The target is bacterial malate dehydrogenase, or possibly one domain of it.

Target sequence: MAKKALVKLNKQNLSFDNDRGQNLKLLNINPNSMNLDVAIYEKNLFIKNSTIAFAHIPKKLKAKIKPLC

Starting antibody Fv, numbered sequentially along each chain: VH: EVQLQQSGAELVKPGASVKLSCKASGYTSTDYLMYWVKQRPGQGPEWIGEIHVGKGVTKFNEKFKSKATLTVDKSSSTAYIQLSSLTSEDSAVYYCSSNDSPPGTVSAFEYWGQGTTLTVSS VL: DVVMTQTPKFLLVSAGDRVTITCKASQSVDSFLAWYQQKPGQSPKLLIYYASIRHTGVPDRFTGSGYGTDFTFTISAVQAEDLAVYFCQQFSSYPLTFGGGTKLEIK

Modelled complex:
Amino acid sequence: MAKKALVKLNKQNLSFDNDRGQNLKLLNINPNSMNLDVAIYEKNLFIKNSTIAFAHIPKKLKAKIKPLC
Amino acid sequence: EVQLQQSGAELVKPGASVKLSCKASGYTSTDYLMYWVKQRPGQGPEWIGEIHVGKGVTKFNEKFKSKATLTVDKSSSTAYIQLSSLTSEDSAVYYCSSNDSPPGTVSAFEYWGQGTTLTVSS
Amino acid sequence: DVVMTQTPKFLLVSAGDRVTITCKASQSVDSFLAWYQQKPGQSPKLLIYYASIRHTGVPDRFTGSGYGTDFTFTISAVQAEDLAVYFCQQFSSYPLTFGGGTKLEIK
Repeated sequence: MAKKALVKLNKQNLSFDNDRGQNLKLLNINPNSMNLDVAIYEKNLFIKNSTIAFAHIPKKLKAKIKPLC
Repeated sequence: EVQLQQSGAELVKPGASVKLSCKASGYTSTDYLMYWVKQRPGQGPEWIGEIHVGKGVTKFNEKFKSKATLTVDKSSSTAYIQLSSLTSEDSAVYYCSSNDSPPGTVSAFEYWGQGTTLTVSS
Repeated sequence: DVVMTQTPKFLLVSAGDRVTITCKASQSVDSFLAWYQQKPGQSPKLLIYYASIRHTGVPDRFTGSGYGTDFTFTISAVQAEDLAVYFCQQFSSYPLTFGGGTKLEIK
């Protein structure tokens, strides 16, 4: 069974704020693992890239992203 | 399509400074990062730092913070690296690089200039 | 700093051989890893990013895999034009760091 390709999300302009005052911009989702690649910003300054679980994003974003997978 | 055109080879004496340029074409905005990379013969590349073309904000590898100054002329889409107090250790090929990642986001180096050879010789 | 340890440093192979190159990161870089090809006298060329995604125009024989700290780059059947130095690079966190490179030669 062939693995599904990464779904690019960068053109969707999707982001959310976490409890640490960081803005997380959604870059990709891996439909096989349901992990998201995100860019992390503080005060509009890029800090790092990280991967987070789909389960940990706000429900509104889940609804927008899941149909793309 | 994005293209990066670098300035020509430089032969300079120890103790001098040099300013290298990288002109970008094919971008529709200034909301992108230009990266600078040093590569000595037979070695892997080293990331020097980056500059946001529209904002002028820089980030440096600490190794190069006192050696390199990054600037940009956003009206001409040209980034510059100035290297100061040159020694033979600064002899290398210097590349500029960029990508189509989301604005201001660090990503893989998708586009590369042709490189500028700097030779520091007494 | 995330140290990228790349092995092997040198490979001499025959056309048609399978090549495997490994990069290990000193701490997790998640999926934020790229592989580059640098042919003699040329600029590096992006082959793989996000550990496993081929860049546009890259032949299917080039593949990447891995997550976290352990990454593998494979050429399934080496061709003469694949003579190059190959580098991994992490783009998860500052400073951005490259592996030391693997020189691939074909008999």

All structures and binding effects here are computed predictions; none has been measured.

Q: How is the variant with VH T105S and VL S92N predicted to bind, compared with the starting design?

A: More weakly, so the start remains the incumbent. VH Ser105 still touches the target's Phe46 but loses threonine's hydrogen bond to Tyr41. VL Asn92 bonds to the target's Asn49 backbone just as serine does. The lost bond is a plausible cause, though neither swap is tested alone.

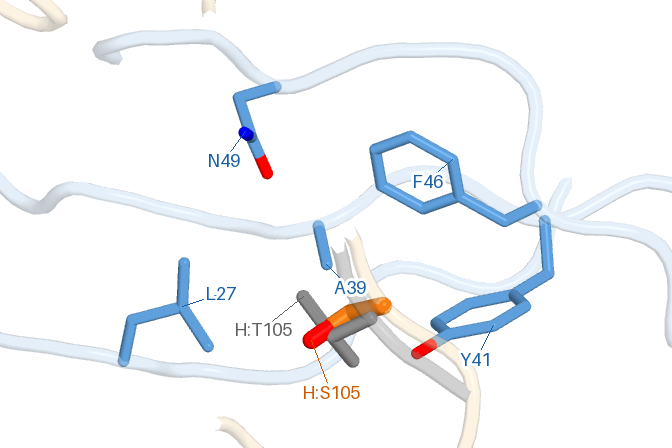
VH T105S near the target's Tyr41 and Phe46, with the old side chain gray, the new one orange and target residues blue. Only one of the repeated predictions is pictured each time, with dashes for its possible hydrogen bonds; some don't hold up in repeat predictions, and the text doesn't count them.

Q: With VL Y94T, would the binder be expected to hold the target more firmly?

A: No, far less firmly. VL Tyr94 rests against the target's Phe46, whereas the small threonine finds no stable partner. A hydrogen bond to the target's Thr51 appears, but others to Tyr41, Lys8 and Asn49 vanish, suggesting that the ring steadies the wider interface.

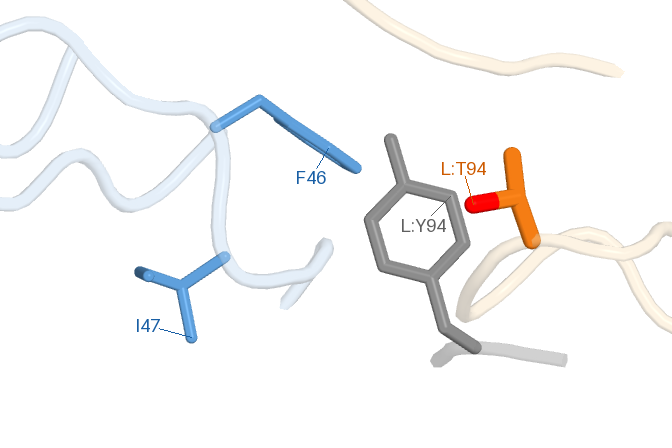
VL Y94T beside the target's Phe46 and Ile47.

Q: Is the VL I53L variant predicted to bind worse?

A: No, better, and it becomes the incumbent. In CDR-L2, isoleucine sits against the target's Leu6, while the equally hydrophobic leucine only brushes Leu6 and Lys8. These contacts do not explain the gain.

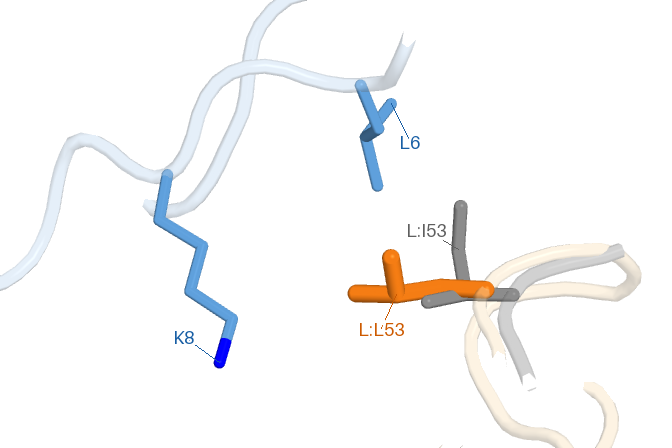
VL I53L beside the target's Leu6 and Lys8.

Q: How does the VL Y94W variant compare with the incumbent?

A: It is predicted to bind more weakly. Tryptophan meets the target's Phe46 as tyrosine does, so the contacts leave the loss unexplained. The larger ring may fit less comfortably.

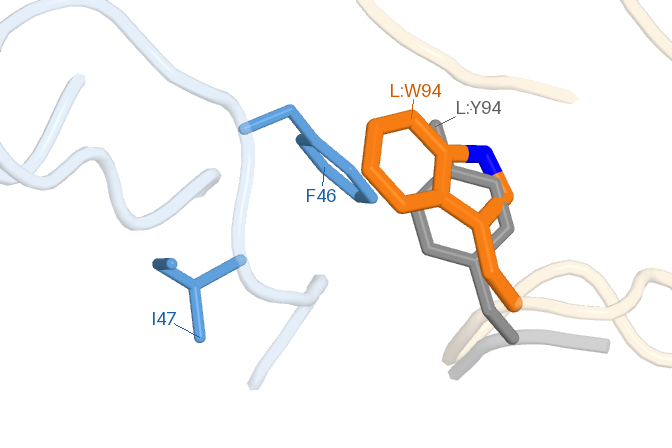
VL Y94W beside the target's Phe46 and Ile47.

Q: Would VL Y50I with VL Y94S give a firmer predicted hold?

A: No, a far weaker one. In the incumbent, VL Tyr50 covers the target's Leu6, Asn28 and Asp37, and VL Tyr94 meets Phe46. With both rings gone, no reliable binding arrangement emerges, so the new contacts cannot be described.

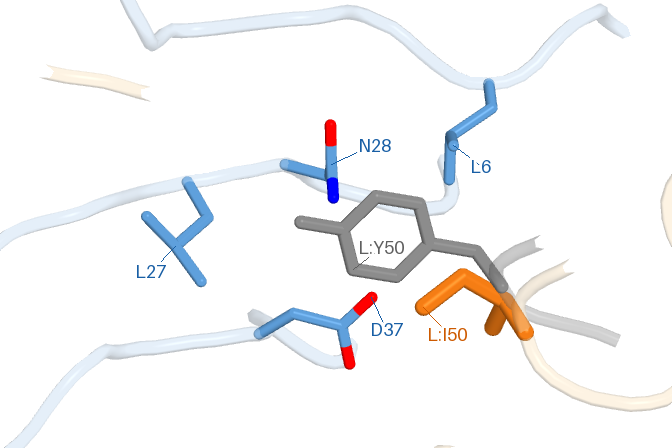
VL Y50I with the target's Leu6, Leu27, Asn28 and Asp37.

Q: Is the variant with VL L53R and VL S92H expected to bind worse?

A: Yes, far worse. VL Arg53 lies against the target's Leu6, and VL His92 keeps the Asn49 bonds while reaching Lys48. However, VH Thr105 leaves the target's Tyr41 and Phe46 for Leu27, and VL Asp30 stops packing against Thr51. Either bulkier side chain might unsettle the fit.

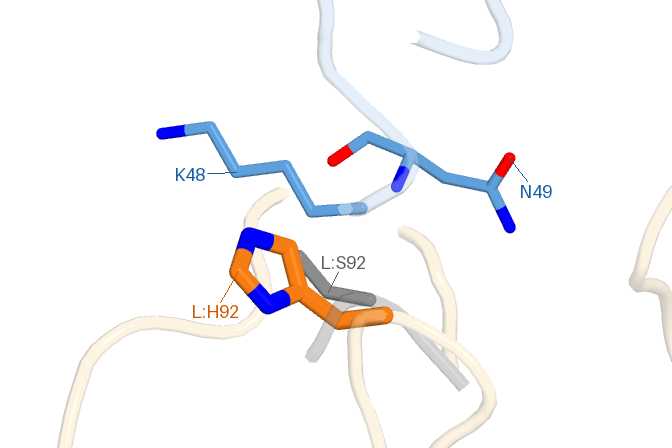
VL S92H beside the target's Lys48 and Asn49.

Q: How is the VL Y50L variant predicted to bind, relative to the incumbent?

A: Far more weakly. Leucine only skims the target's Leu6, Asn28 and Asp37, which tyrosine covers, and contacts with Lys8 and Thr51 are lost elsewhere. A branched aliphatic group seems a poor substitute for a broad, flat ring.

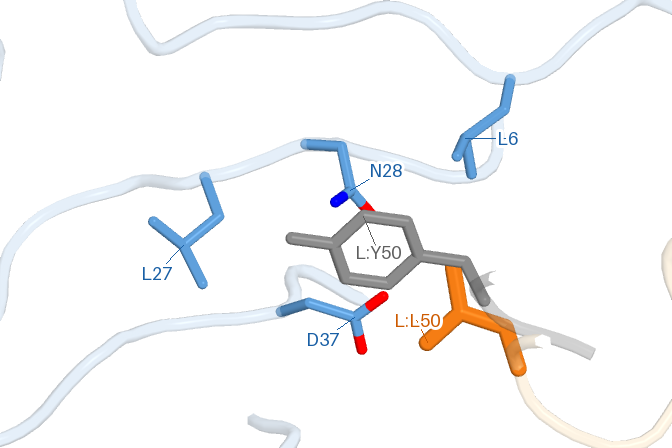
VL Y50L with the target's Leu6, Leu27, Asn28 and Asp37.

Q: With VL Y50F, would the modelled hold be firmer?

A: No, about as firm as before, and the incumbent keeps tyrosine. Phenylalanine covers the same target residues and adds Leu27. The ring therefore appears to matter more than its hydroxyl.

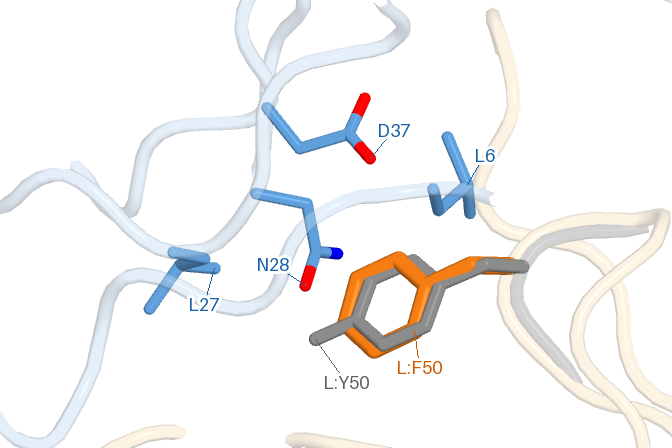
VL Y50F with the target's Leu6, Leu27, Asn28 and Asp37.

Q: Is the variant with VL F91Q and VL Y94T predicted to bind worse?

A: Yes, far worse. VL Gln91 keeps the backbone bond to the target's Asn49, and VL Thr94 touches Phe46 and bonds to the Ile47 backbone. But the binder shifts, gaining VH contacts around the target's Leu45 and Phe46 while CDR-H3 loses its packing on Phe46 and the VH Thr105 bond to Tyr41. The new contacts apparently cannot replace the old.

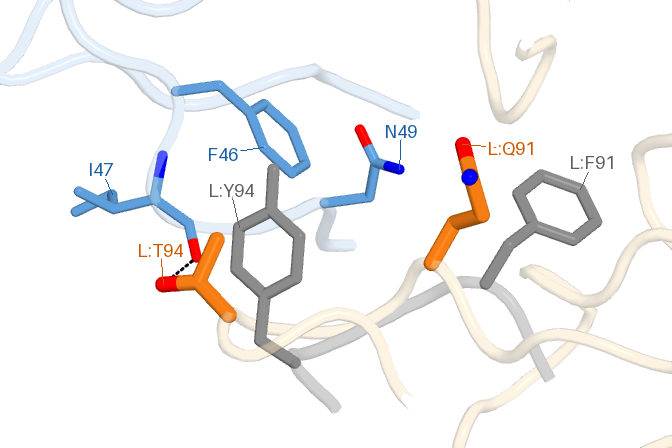
VL Y94T and VL F91Q with the target's Phe46, Ile47 and Asn49.

Q: How does the VH G104M variant compare with the incumbent?

A: Predicted binding is about the same, and glycine stays. Both residues make only glancing contact with the target's Tyr41 and Phe46, so methionine's long side chain seems to find little to grip.

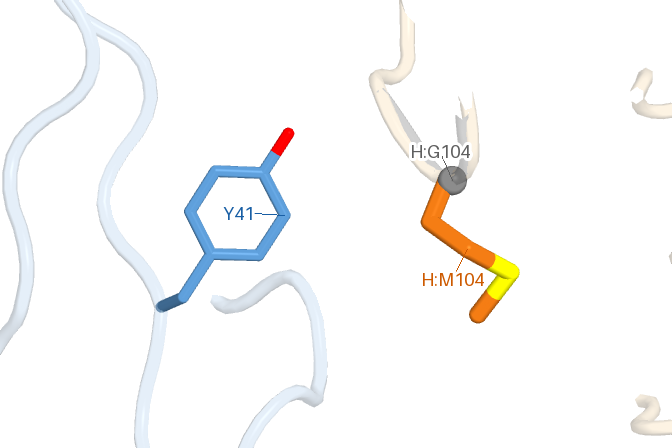
VH G104M near the target's Tyr41.

Q: Would VH P102V with VL Y49T be expected to hold the target more firmly?

A: Yes, more firmly, and both swaps enter the incumbent. In CDR-H3, proline only grazes the target's Lys25, whereas valine settles against Asn10 and Leu27. In the framework, VL Thr49 gives up tyrosine's hydrogen bond to the target's Lys8. New bonds join VH Lys55 to the target's Asn44 backbone and the VH Gly104 backbone to Tyr41. Replacing rigid proline may let the loop seat better, but the swaps cannot be credited separately.

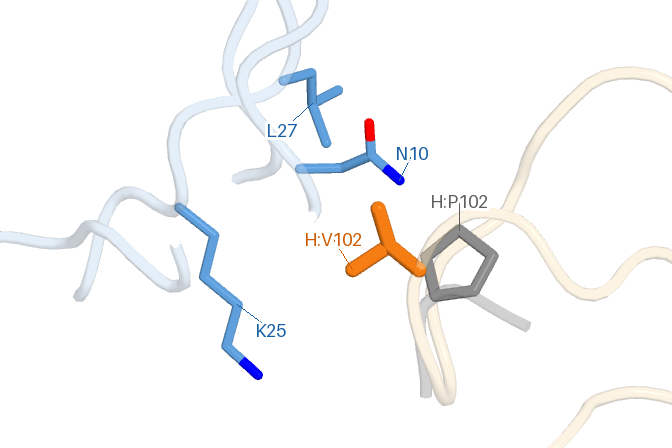
VH P102V with the target's Asn10, Lys25 and Leu27.

Q: Is the variant with VL S31I and VL Y50D predicted to bind worse?

A: Yes, far worse. VL Ile31 trades serine's hydrogen bond to the target's Asp37 for contact with Leu6. VL Asp50 forms a salt bridge with the target's Lys8 and a hydrogen bond to Asn28, but loses the ring's packing on Leu6 and Asn28. Polar contacts must offset the cost of shedding water, and these may not.

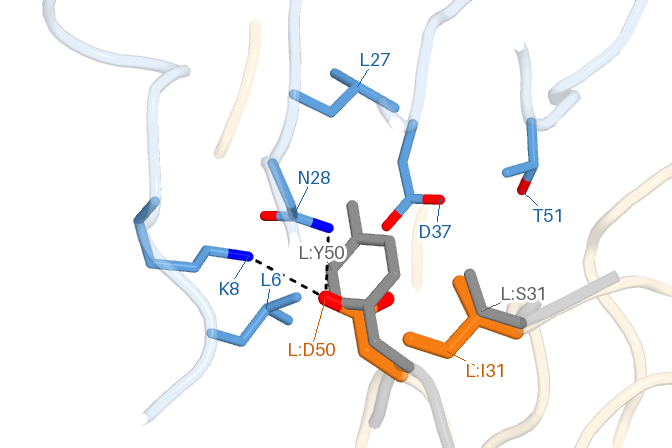
VL Y50D and VL S31I with the target's Leu6, Lys8, Asn28 and Asp37.

Q: How is the VL Y50R variant expected to bind, compared with the incumbent?

A: Far more weakly. Arginine forms a salt bridge with the target's Asp37 and a hydrogen bond to Asn28, in place of tyrosine's packing on Leu6 and Asn28. This patch seems to value aromatic coverage over charge pairing.

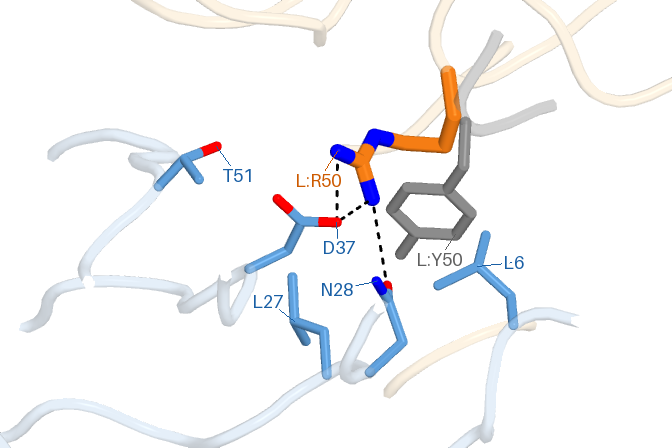
VL Y50R with the target's Leu6, Asn28 and Asp37.

Q: With VL F32H and VL Y94L, would the predicted hold be firmer?

A: No, far less firm. Like phenylalanine, VL His32 lies against the target's Asp37, Asn49 and Ser50, and it adds a hydrogen bond to Asp37. VL Leu94 still touches the target's Phe46. Yet VH Lys55 loses its bond to the target's Asn44, and VH Pro103 and Thr105 lose bonds to Tyr41, so the cost may arise away from the swaps.

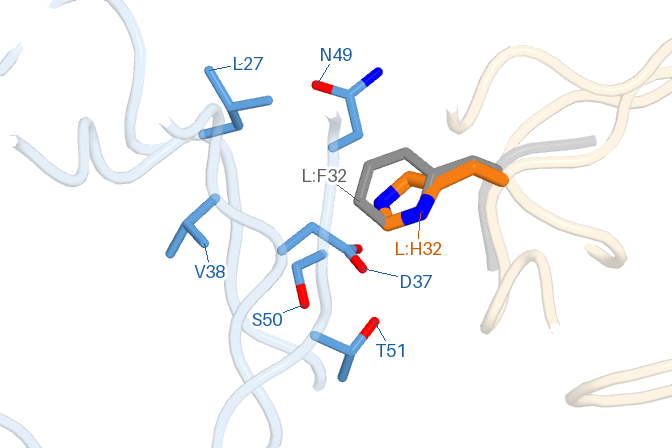
VL F32H with the target's Asp37, Asn49 and Ser50.

Q: Is the variant with VH V102R and VL Y94L expected to bind worse?

A: Yes, worse. VH Arg102 only brushes the target's Asn10 and Asn13, abandoning valine's seat on Asn10 and Leu27. VL Leu94 keeps contact with the target's Phe46, but VH bonds to Asn44 and Tyr41 again disappear. Either swap could be responsible.

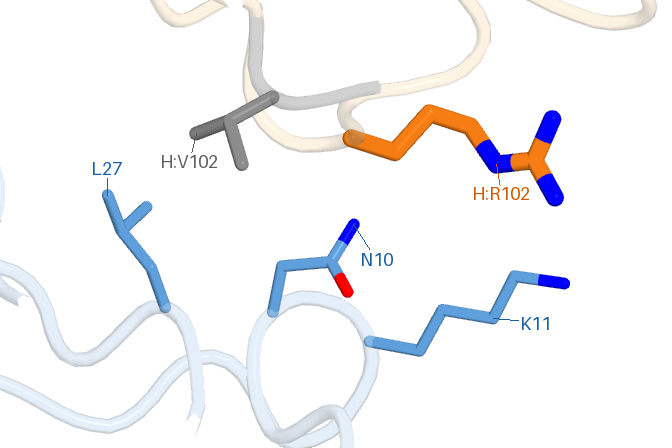
VH V102R with the target's Asn10, Lys11 and Leu27.

Q: How does the VH V106I variant compare with the incumbent?

A: It is predicted to bind far more weakly. Isoleucine keeps valine's contact with the target's Phe46 and its backbone bond to Asn49. However, the backbones of VH Gly104 and Thr105 let go of the target's Tyr41, and VH Lys55 releases Asn44. One extra carbon may be enough to displace a snugly fitted loop.

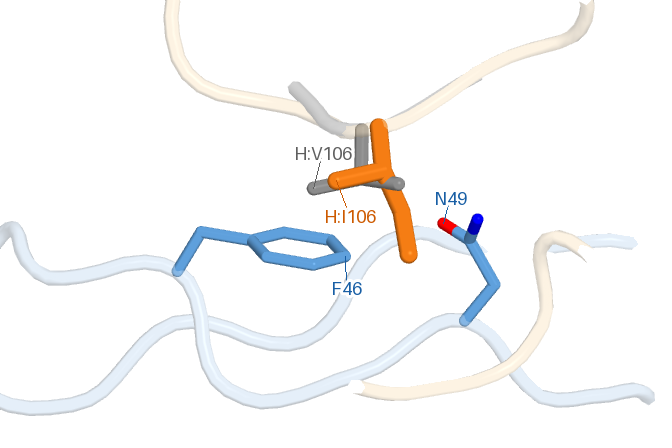
VH V106I beside the target's Phe46 and Asn49.

Q: Would VL F32L with VL Y50F give a firmer modelled hold?

A: No, a less firm one. VL Leu32 still meets the target's Asn49 and Ser50 but not Asp37, while VL Phe50 covers Leu27, Asn28 and Asp37 and leaves Leu6. Hydrogen bonds appear at the target's Ser50 and Thr51, and the one to Asn44 is lost. Since VL Y50F alone changes little in an earlier incumbent, suspicion falls on VL F32L.

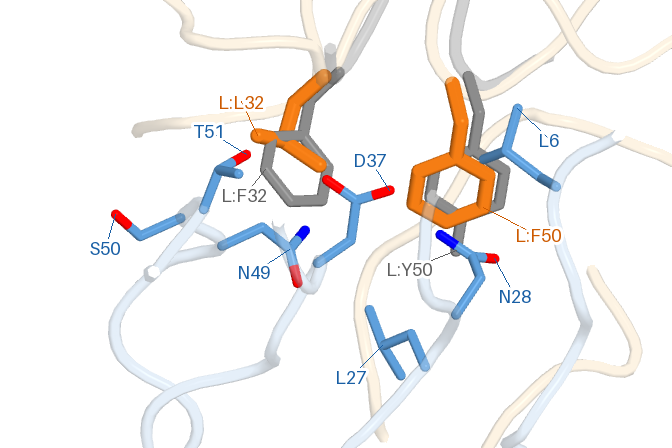
VL F32L and VL Y50F with the target's Leu6, Leu27, Asn28, Asp37, Asn49 and Ser50.

The best design overall carries VH P102V, VL Y49T and VL I53L. It is predicted to bind far better than the start, with a confidently modelled interface.

Final sequence: VH: EVQLQQSGAELVKPGASVKLSCKASGYTSTDYLMYWVKQRPGQGPEWIGEIHVGKGVTKFNEKFKSKATLTVDKSSSTAYIQLSSLTSEDSAVYYCSSNDSVPGTVSAFEYWGQGTTLTVSS VL: DVVMTQTPKFLLVSAGDRVTITCKASQSVDSFLAWYQQKPGQSPKLLITYASLRHTGVPDRFTGSGYGTDFTFTISAVQAEDLAVYFCQQFSSYPLTFGGGTKLEIK

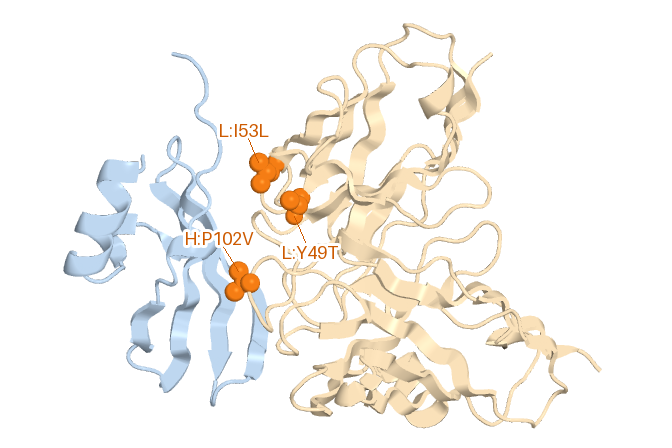
The whole final complex, with the target pale blue, the binder pale orange and side chains that differ from the start as orange spheres.

Q: What does this target want from a binder?

A: The predictions favor aromatic rings against its strands: tyrosine or phenylalanine at VL 50 over the target's Leu6 and Asn28, tyrosine at VL 94 against Phe46, and probably phenylalanine at VL 32 over Asp37, Asn49 and Ser50.

They also favor a closely fitted CDR-H3, with VH Val106 on the target's Phe46, and VH Thr105 and the neighboring backbone hydrogen-bonded to Tyr41. The target's Asn49 is held by the backbones of VH Val106 and VL Phe91 and by VL Ser92, while VL Asp30 and Ser31 supply polar partners for Thr51 and Asp37. Leucine is preferred to isoleucine at VL 53, and compact, hydrophobic VH Val102 does well in combination with VL Thr49.

The predictions argue against aliphatic or charged residues at VL 50, a smaller or larger residue at VL 94, and extra bulk at VH 106. A new salt bridge or hydrogen bond is a poor bargain when it comes at the expense of ring packing or the hold on the target's Tyr41.